Shaping a Nanobody Against a Helical Plant Protein

The starting design is a nanobody that sits against a mostly helical surface of its target, a No apical meristem-associated C-terminal domain-containing protein from Dichanthelium oligosanthes. The target sequence may represent just one domain. All structures are modelled, and every change in binding is a computed estimate rather than a measurement.

Target sequence: MKVSDEWRQDFQRKIELKEKAVQQVDREYALRERDMDYKIMMTNTDNLNPAQRQYIMMQQTEILRKFGINDRPS

Starting nanobody: QVQLQESGGGLVAAGGSLRLSCAASGNISSIQLVGWYRQAPGKERELVASITSGGLTNYADSVKGRFTISRDNAKNTVYLAMASLKPEDTAVYYCAAASDLESVLAMLGGEGADYWGQGTQVTVSS

Numbering runs sequentially along each chain, with no antibody scheme. In the binder's CDR1, Q32 rests against target M36. In CDR2, T52 meets target Y55, and L56 meets target Q54 and M58. In CDR3, L101 lies against target M36, K39 and I40, and V104 against target Y55. Binder L105 contacts target Q52 and I56, while binder L108 contacts target A51, Q52 and Y55. These last leucines also form backbone hydrogen bonds, to target Q52 and N49 respectively.

Each candidate is made from the working design, meaning the best so far, and is compared with it. Substitutions always refer to the binder.

S30I, in CDR1, likely gives a better binder than the starting design. The serine only grazes target R32, whereas isoleucine settles against it, and binder S99 gains a backbone hydrogen bond to the same arginine. Arginine has a long hydrocarbon stem beneath its charged tip, which plausibly suits a nonpolar neighbour. S30I enters the working design.

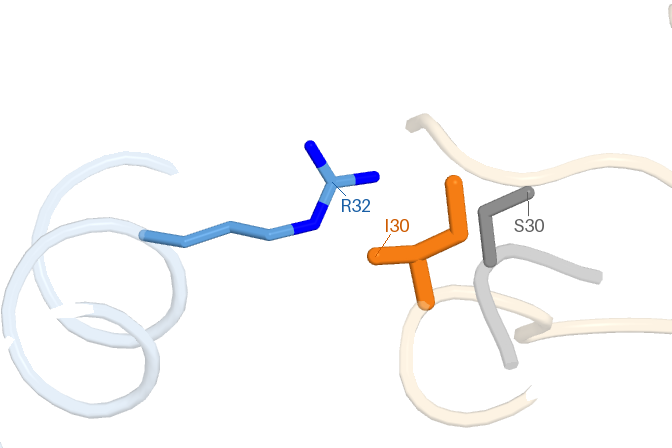
S30I beside target R32, with the old side chain gray, the new one orange and the target blue. In every panel, a dashed line is a polar contact in that particular model; the text follows the consensus of the predictions, so the two can differ.

The L105F/L108V variant is predicted to bind far worse. It cannot be placed reliably on the target, so there are no new contacts to read. One CDR3 leucine becomes larger and the other smaller, and either change could spoil the fit around target Q52. The leucines stay.

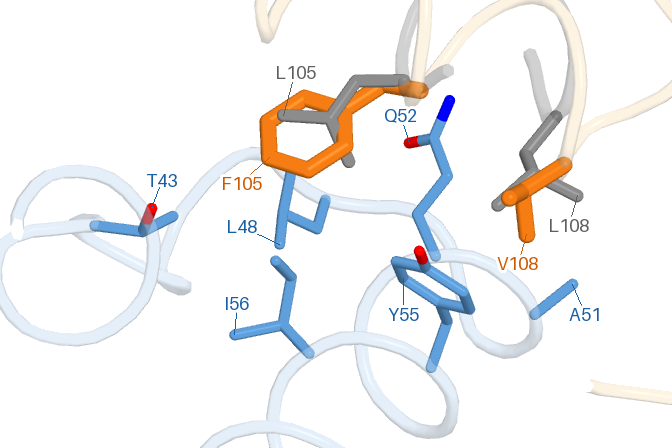
L105F/L108V with target T43, L48, A51, Q52, Y55 and I56.

The predicted outcome of S99Y, in CDR3, is a loss of binding. Tyrosine keeps the backbone hydrogen bond to target R32 and adds no contact. The ring may be awkward to accommodate, but the contacts do not explain the loss.

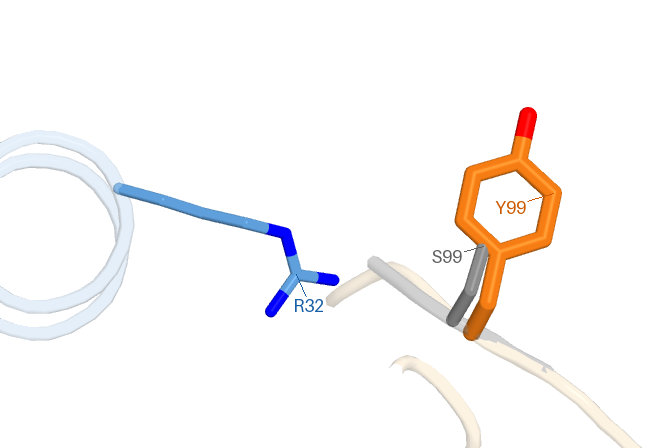
S99Y beside target R32.

L108Q likely makes the binder much looser, and the model finds no dependable placement for it. The leucine lies against the methyl group of target A51 and the ring of target Y55. A polar amide is presumably a poor substitute there, since it is costly to take out of water.

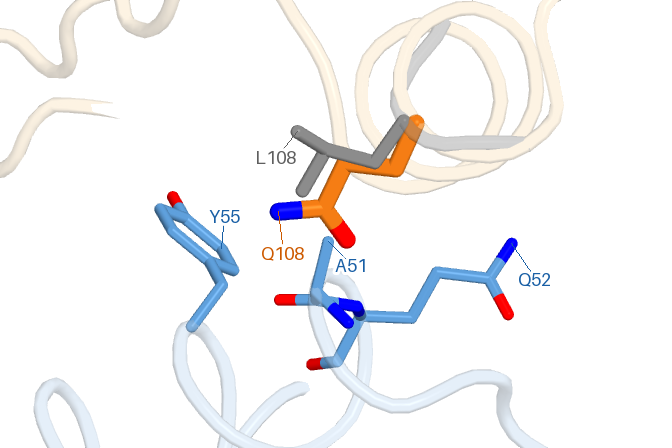
L108Q laid onto the earlier design's pose, with target A51, Q52 and Y55.

With I30W/L105Q, we likely have a far poorer binder than the working design, again without a trustworthy pose. A bulky ring replaces the isoleucine beside target R32, and an amide replaces the leucine beside target Q52 and I56. This candidate alone cannot tell us which matters more.

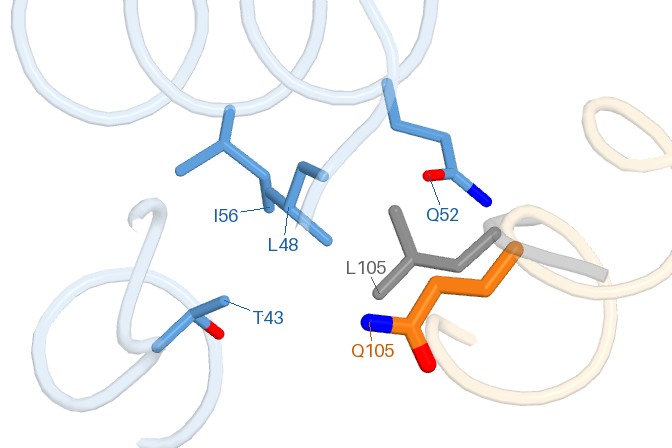
L105Q laid onto the earlier design's pose, with target T43, L48, Q52 and I56.

The T52S/L56F variant, in CDR2, binds better in the model. Serine at binder position 52 draws back from target Y55, while phenylalanine at 56 reaches that tyrosine and keeps the contacts with target Q54 and M58. An aromatic ring suits both tyrosine and methionine, and the smaller serine may make room for it, although neither substitution is tested alone. Both are carried forward.

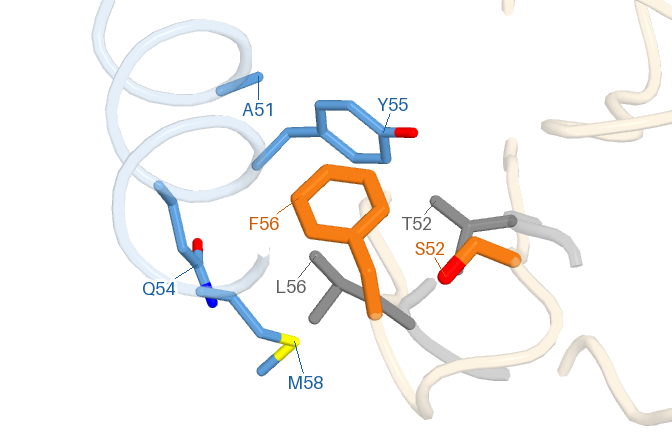
T52S/L56F with target A51, Q54, Y55 and M58.

The expected outcome of L105Q by itself is a large loss of binding. Glutamine keeps the backbone hydrogen bond to target Q52 and still lies against target Q52 and I56, and binder S52 even gains contact with target Y55. The likely problem is chemical, with a polar group now facing the hydrocarbon of target I56. Touching the same residues does not guarantee an equally good interaction.

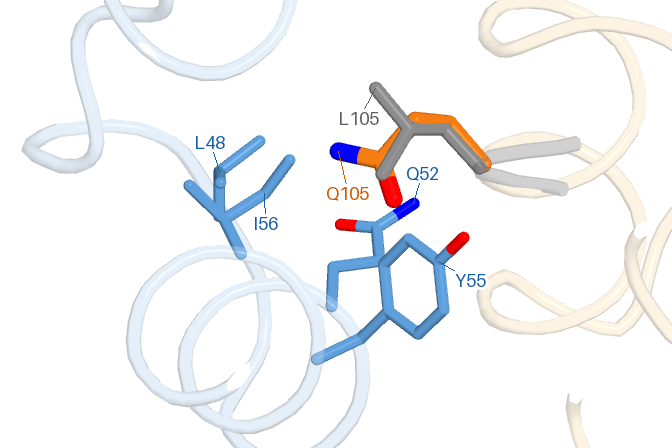
L105Q with target L48, Q52, Y55 and I56.

L105T likely loosens the binder. The backbone hydrogen bond to target Q52 survives, but the shorter threonine loses the packing against target Q52 and I56. Together with the glutamine result, this suggests that the position needs both reach and nonpolar character.

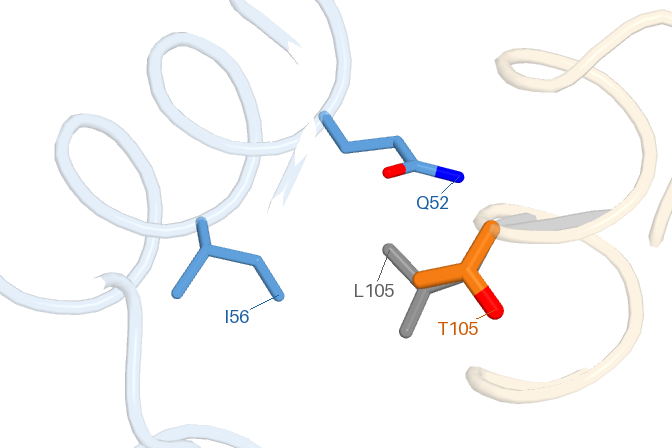
L105T with target Q52 and I56.

D100N/L101P, in CDR3, is likely on par with the working design. Binder position 100 trades a faint contact with target R32 for a faint one with target M36. Proline at 101 keeps target I40 and meets M36 in place of K39, so it still offers hydrocarbon to a largely nonpolar patch. Without a gain, the pair is not kept.

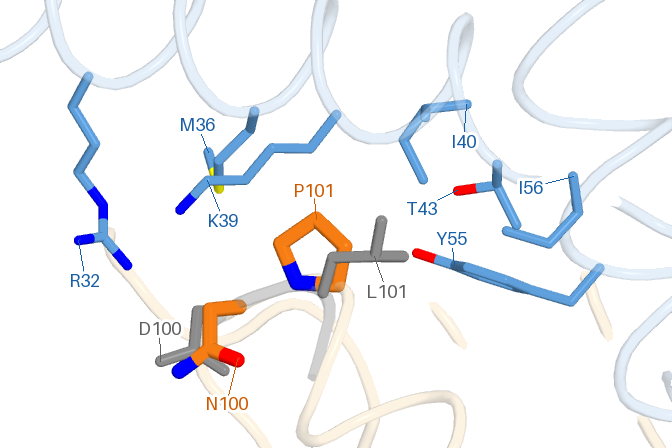
D100N/L101P with target R32, M36, K39, I40, T43, Y55 and I56.

The S29T variant, in CDR1, is predicted to bind about the same. Serine and threonine each carry a hydroxyl, and each lies against target Y29 and hydrogen bonds to it. The extra methyl group finds no new partner, and serine stays.

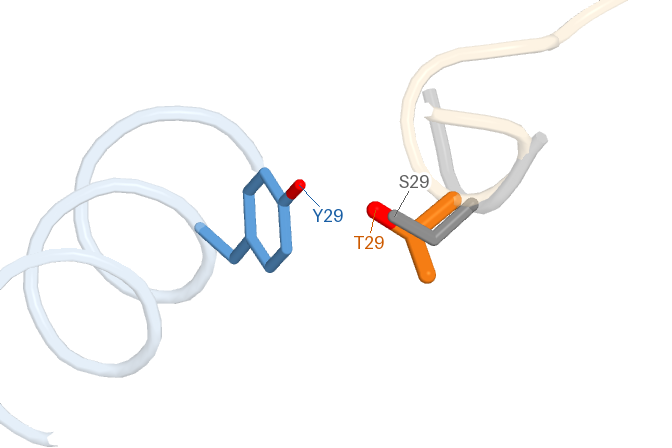
S29T beside target Y29.

The computed outcome of S29R is a gain in binding. Arginine gives up the hydrogen bond to target Y29 but remains against that residue and forms a salt bridge with target D26. Its length and positive charge probably account for the gain, since neither serine nor threonine can make that pairing. S29R joins the working design.

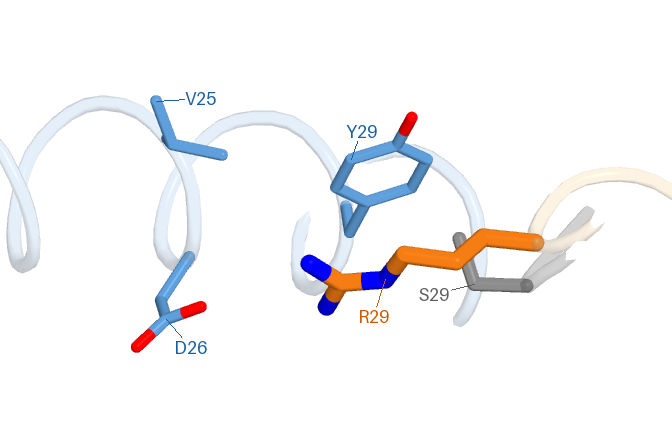
S29R with target V25, D26 and Y29.

L108G likely makes for a much looser binder. With no side chain, the position loses target N49, A51 and Q52 and only skims target Y55, and the nanobody shifts. Binder R29 exchanges its salt bridge to target D26 for a backbone hydrogen bond to target R32. Binder N27 loses its hydrogen bond to target Y29, and binder F56 leaves target Q54 and picks up Q59 and E62. The leucine seems to help hold all three loops in register.

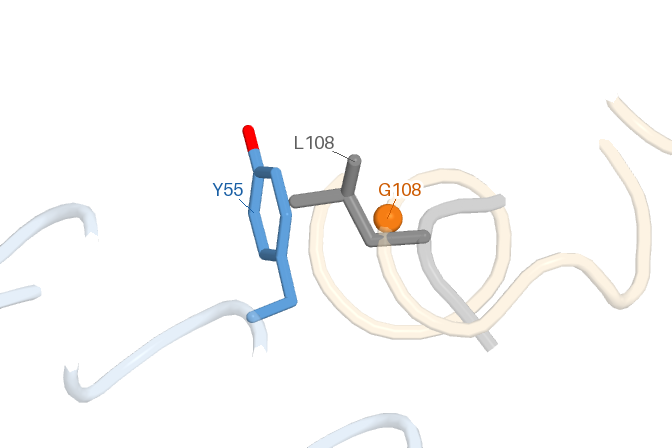
L108G near target Y55, with the old binder laid onto the new pose.

S99L/L108F likely yields a far poorer binder. Leucine at 99 loses the backbone hydrogen bond to target R32 and just brushes target M36. Phenylalanine at 108 still meets target A51, Q52 and Y55 but lacks the bond to N49. Elsewhere, binder F56 loses target Q54 and binder L101 loses target M36. Added bulk may be unsettling the loops, though we cannot assign that to either substitution.

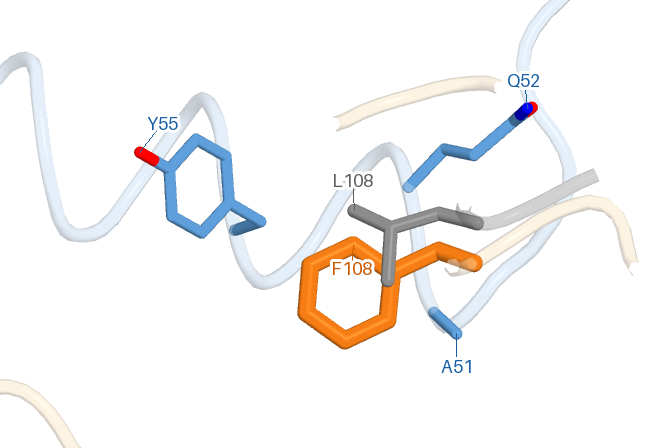
L108F with target A51, Q52 and Y55.

The Q32W variant, in CDR1, binds about as well as the working design in the model. Tryptophan keeps the contact with target M36 and extends to target E33. Covering more surface brings no evident benefit, perhaps because a charged glutamate gains little from a large ring. Glutamine stays.

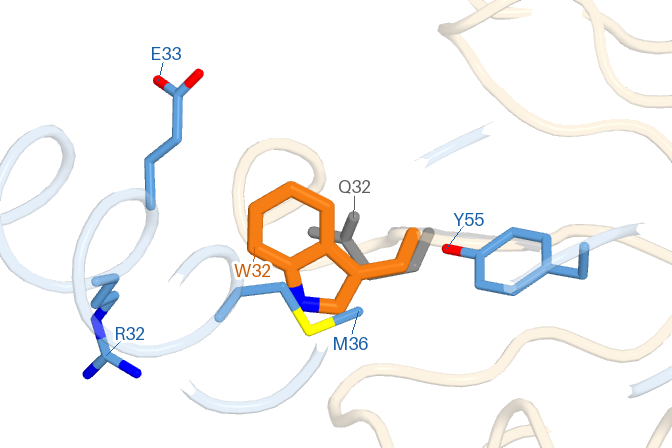
Binder Q32W with target R32, E33, M36 and Y55.

The predicted outcome of S52T/L108V is a large loss of binding. The restored threonine lies against target Y55 again, while binder F56 loses target Q54 and Y55. Valine at 108 keeps target A51, Q52 and Y55 but not the bond to N49. Threonine may crowd the phenylalanine, or valine may be too short to fill its site. Both candidates carrying L108V fare badly, but each includes another substitution.

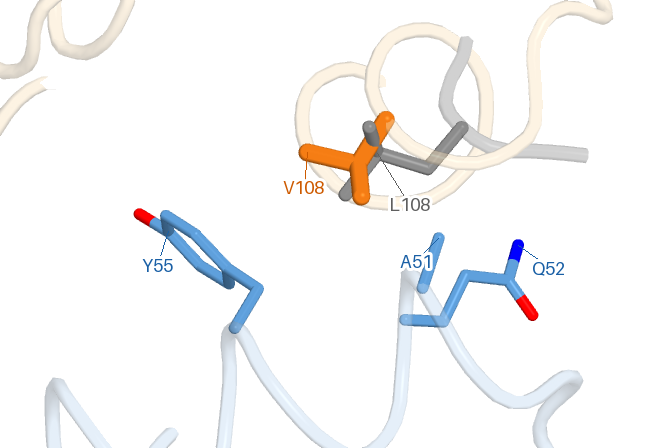
L108V with target A51, Q52 and Y55.

S99D likely leaves the binder neither tighter nor looser. The backbone hydrogen bond to target R32 persists, and no salt bridge appears despite the opposite charges. A nearby charge evidently is not enough without suitable geometry. Serine stays.

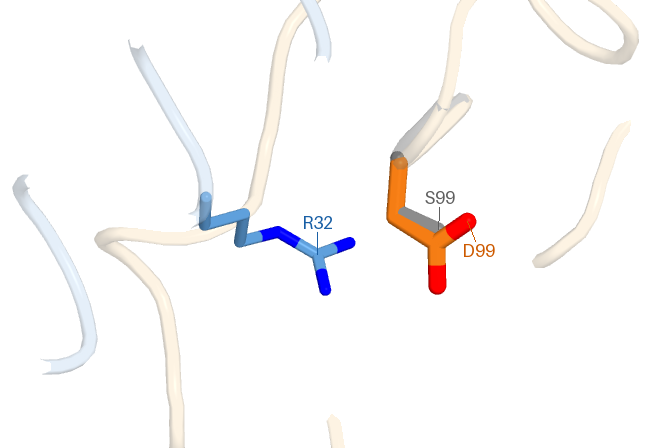
S99D beside target R32.

G55D, in CDR2, is likely a match for the working design. The glycine is at the fringe of target M58, and aspartate has no lasting contact with the target, although binder S52 moves against target Y55. The new charge probably faces solvent, and it is not adopted.

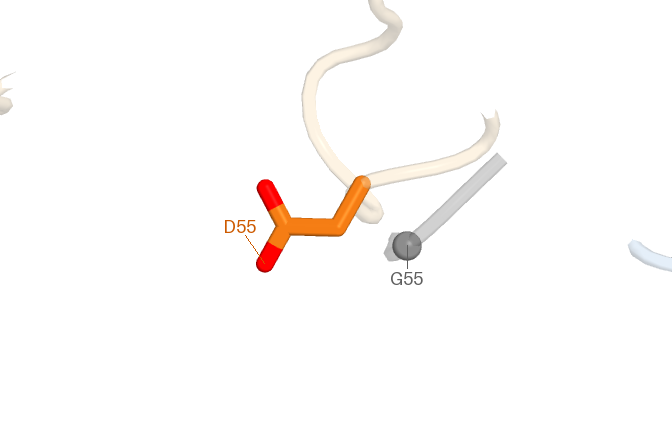
Binder G55D, with no target residue close enough to be drawn.

The F56Y/S99W variant is expected to bind worse. Tyrosine at 56 retains target M58 but loses Q54 and Y55, while tryptophan at 99 loses the backbone hydrogen bond and only glances off target R32. Either could be responsible. The result agrees with S99Y in suggesting that large rings do not suit position 99.

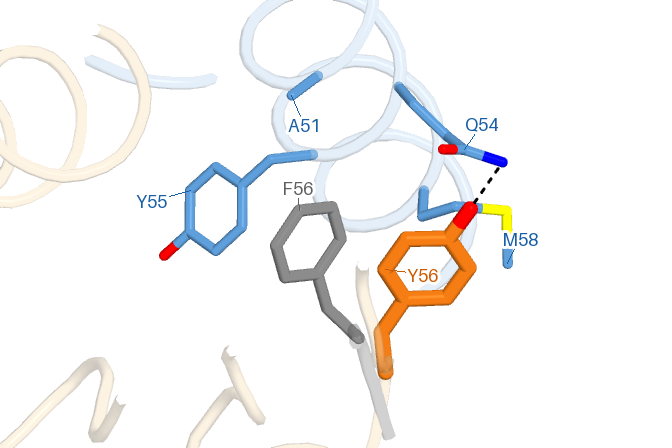
F56Y with target A51, Q54, Y55 and M58.

The modelled outcome of L108I is no real change in binding. Isoleucine preserves the packing against target A51, Q52 and Y55 while losing the backbone hydrogen bond to N49. That bond therefore looks dispensable, and what seems to matter is a nonpolar side chain of leucine's size. Leucine stays.

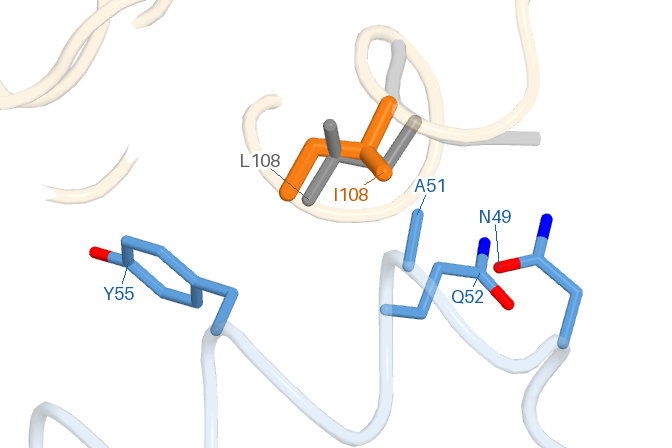
L108I with target N49, A51, Q52 and Y55.

The best design overall carries S29R/S30I/T52S/L56F. It is predicted to bind far better than the starting design, and its interface is modelled with confidence.

Final nanobody: QVQLQESGGGLVAAGGSLRLSCAASGNIRIIQLVGWYRQAPGKERELVASISSGGFTNYADSVKGRFTISRDNAKNTVYLAMASLKPEDTAVYYCAAASDLESVLAMLGGEGADYWGQGTQVTVSS

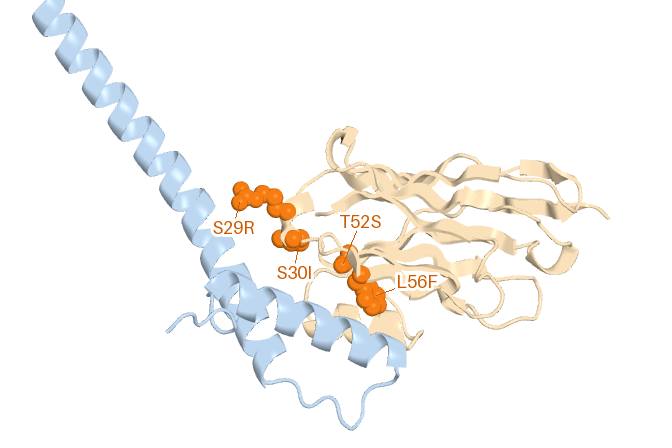
The final complex, with the target pale blue, the binder pale orange and the side chains that differ from the start as orange spheres.

For this target, the predictions favor a core of medium-sized aliphatic side chains in CDR3. Binder position 105 does best with leucine against target Q52 and I56, and position 108 takes leucine or isoleucine against target A51, Q52 and Y55. Binder V104 adds contact with target Y55, though it is never varied. Binder L101 covers target M36, K39 and I40, and proline is tolerated there alongside D100N.

Around that core, the predictions favor phenylalanine at binder 56, paired with serine at 52, to cover target Q54, Y55 and M58. In CDR1 they favor arginine at 29 to reach target D26 and isoleucine at 30 to lie along target R32, with binder N27 hydrogen bonding to target Y29. Binder position 99 suits a small residue, serine or aspartate, that keeps the backbone hydrogen bond to target R32.

The substitutions to avoid are polar residues at binder 105 and 108, glycine at 108, and large rings at 99. Phenylalanine at 105 or 108 and valine at 108 are also suspect, though they appear only in pairs. Extra bulk at binder 32 and a negative charge at binder 55 offer no predicted advantage.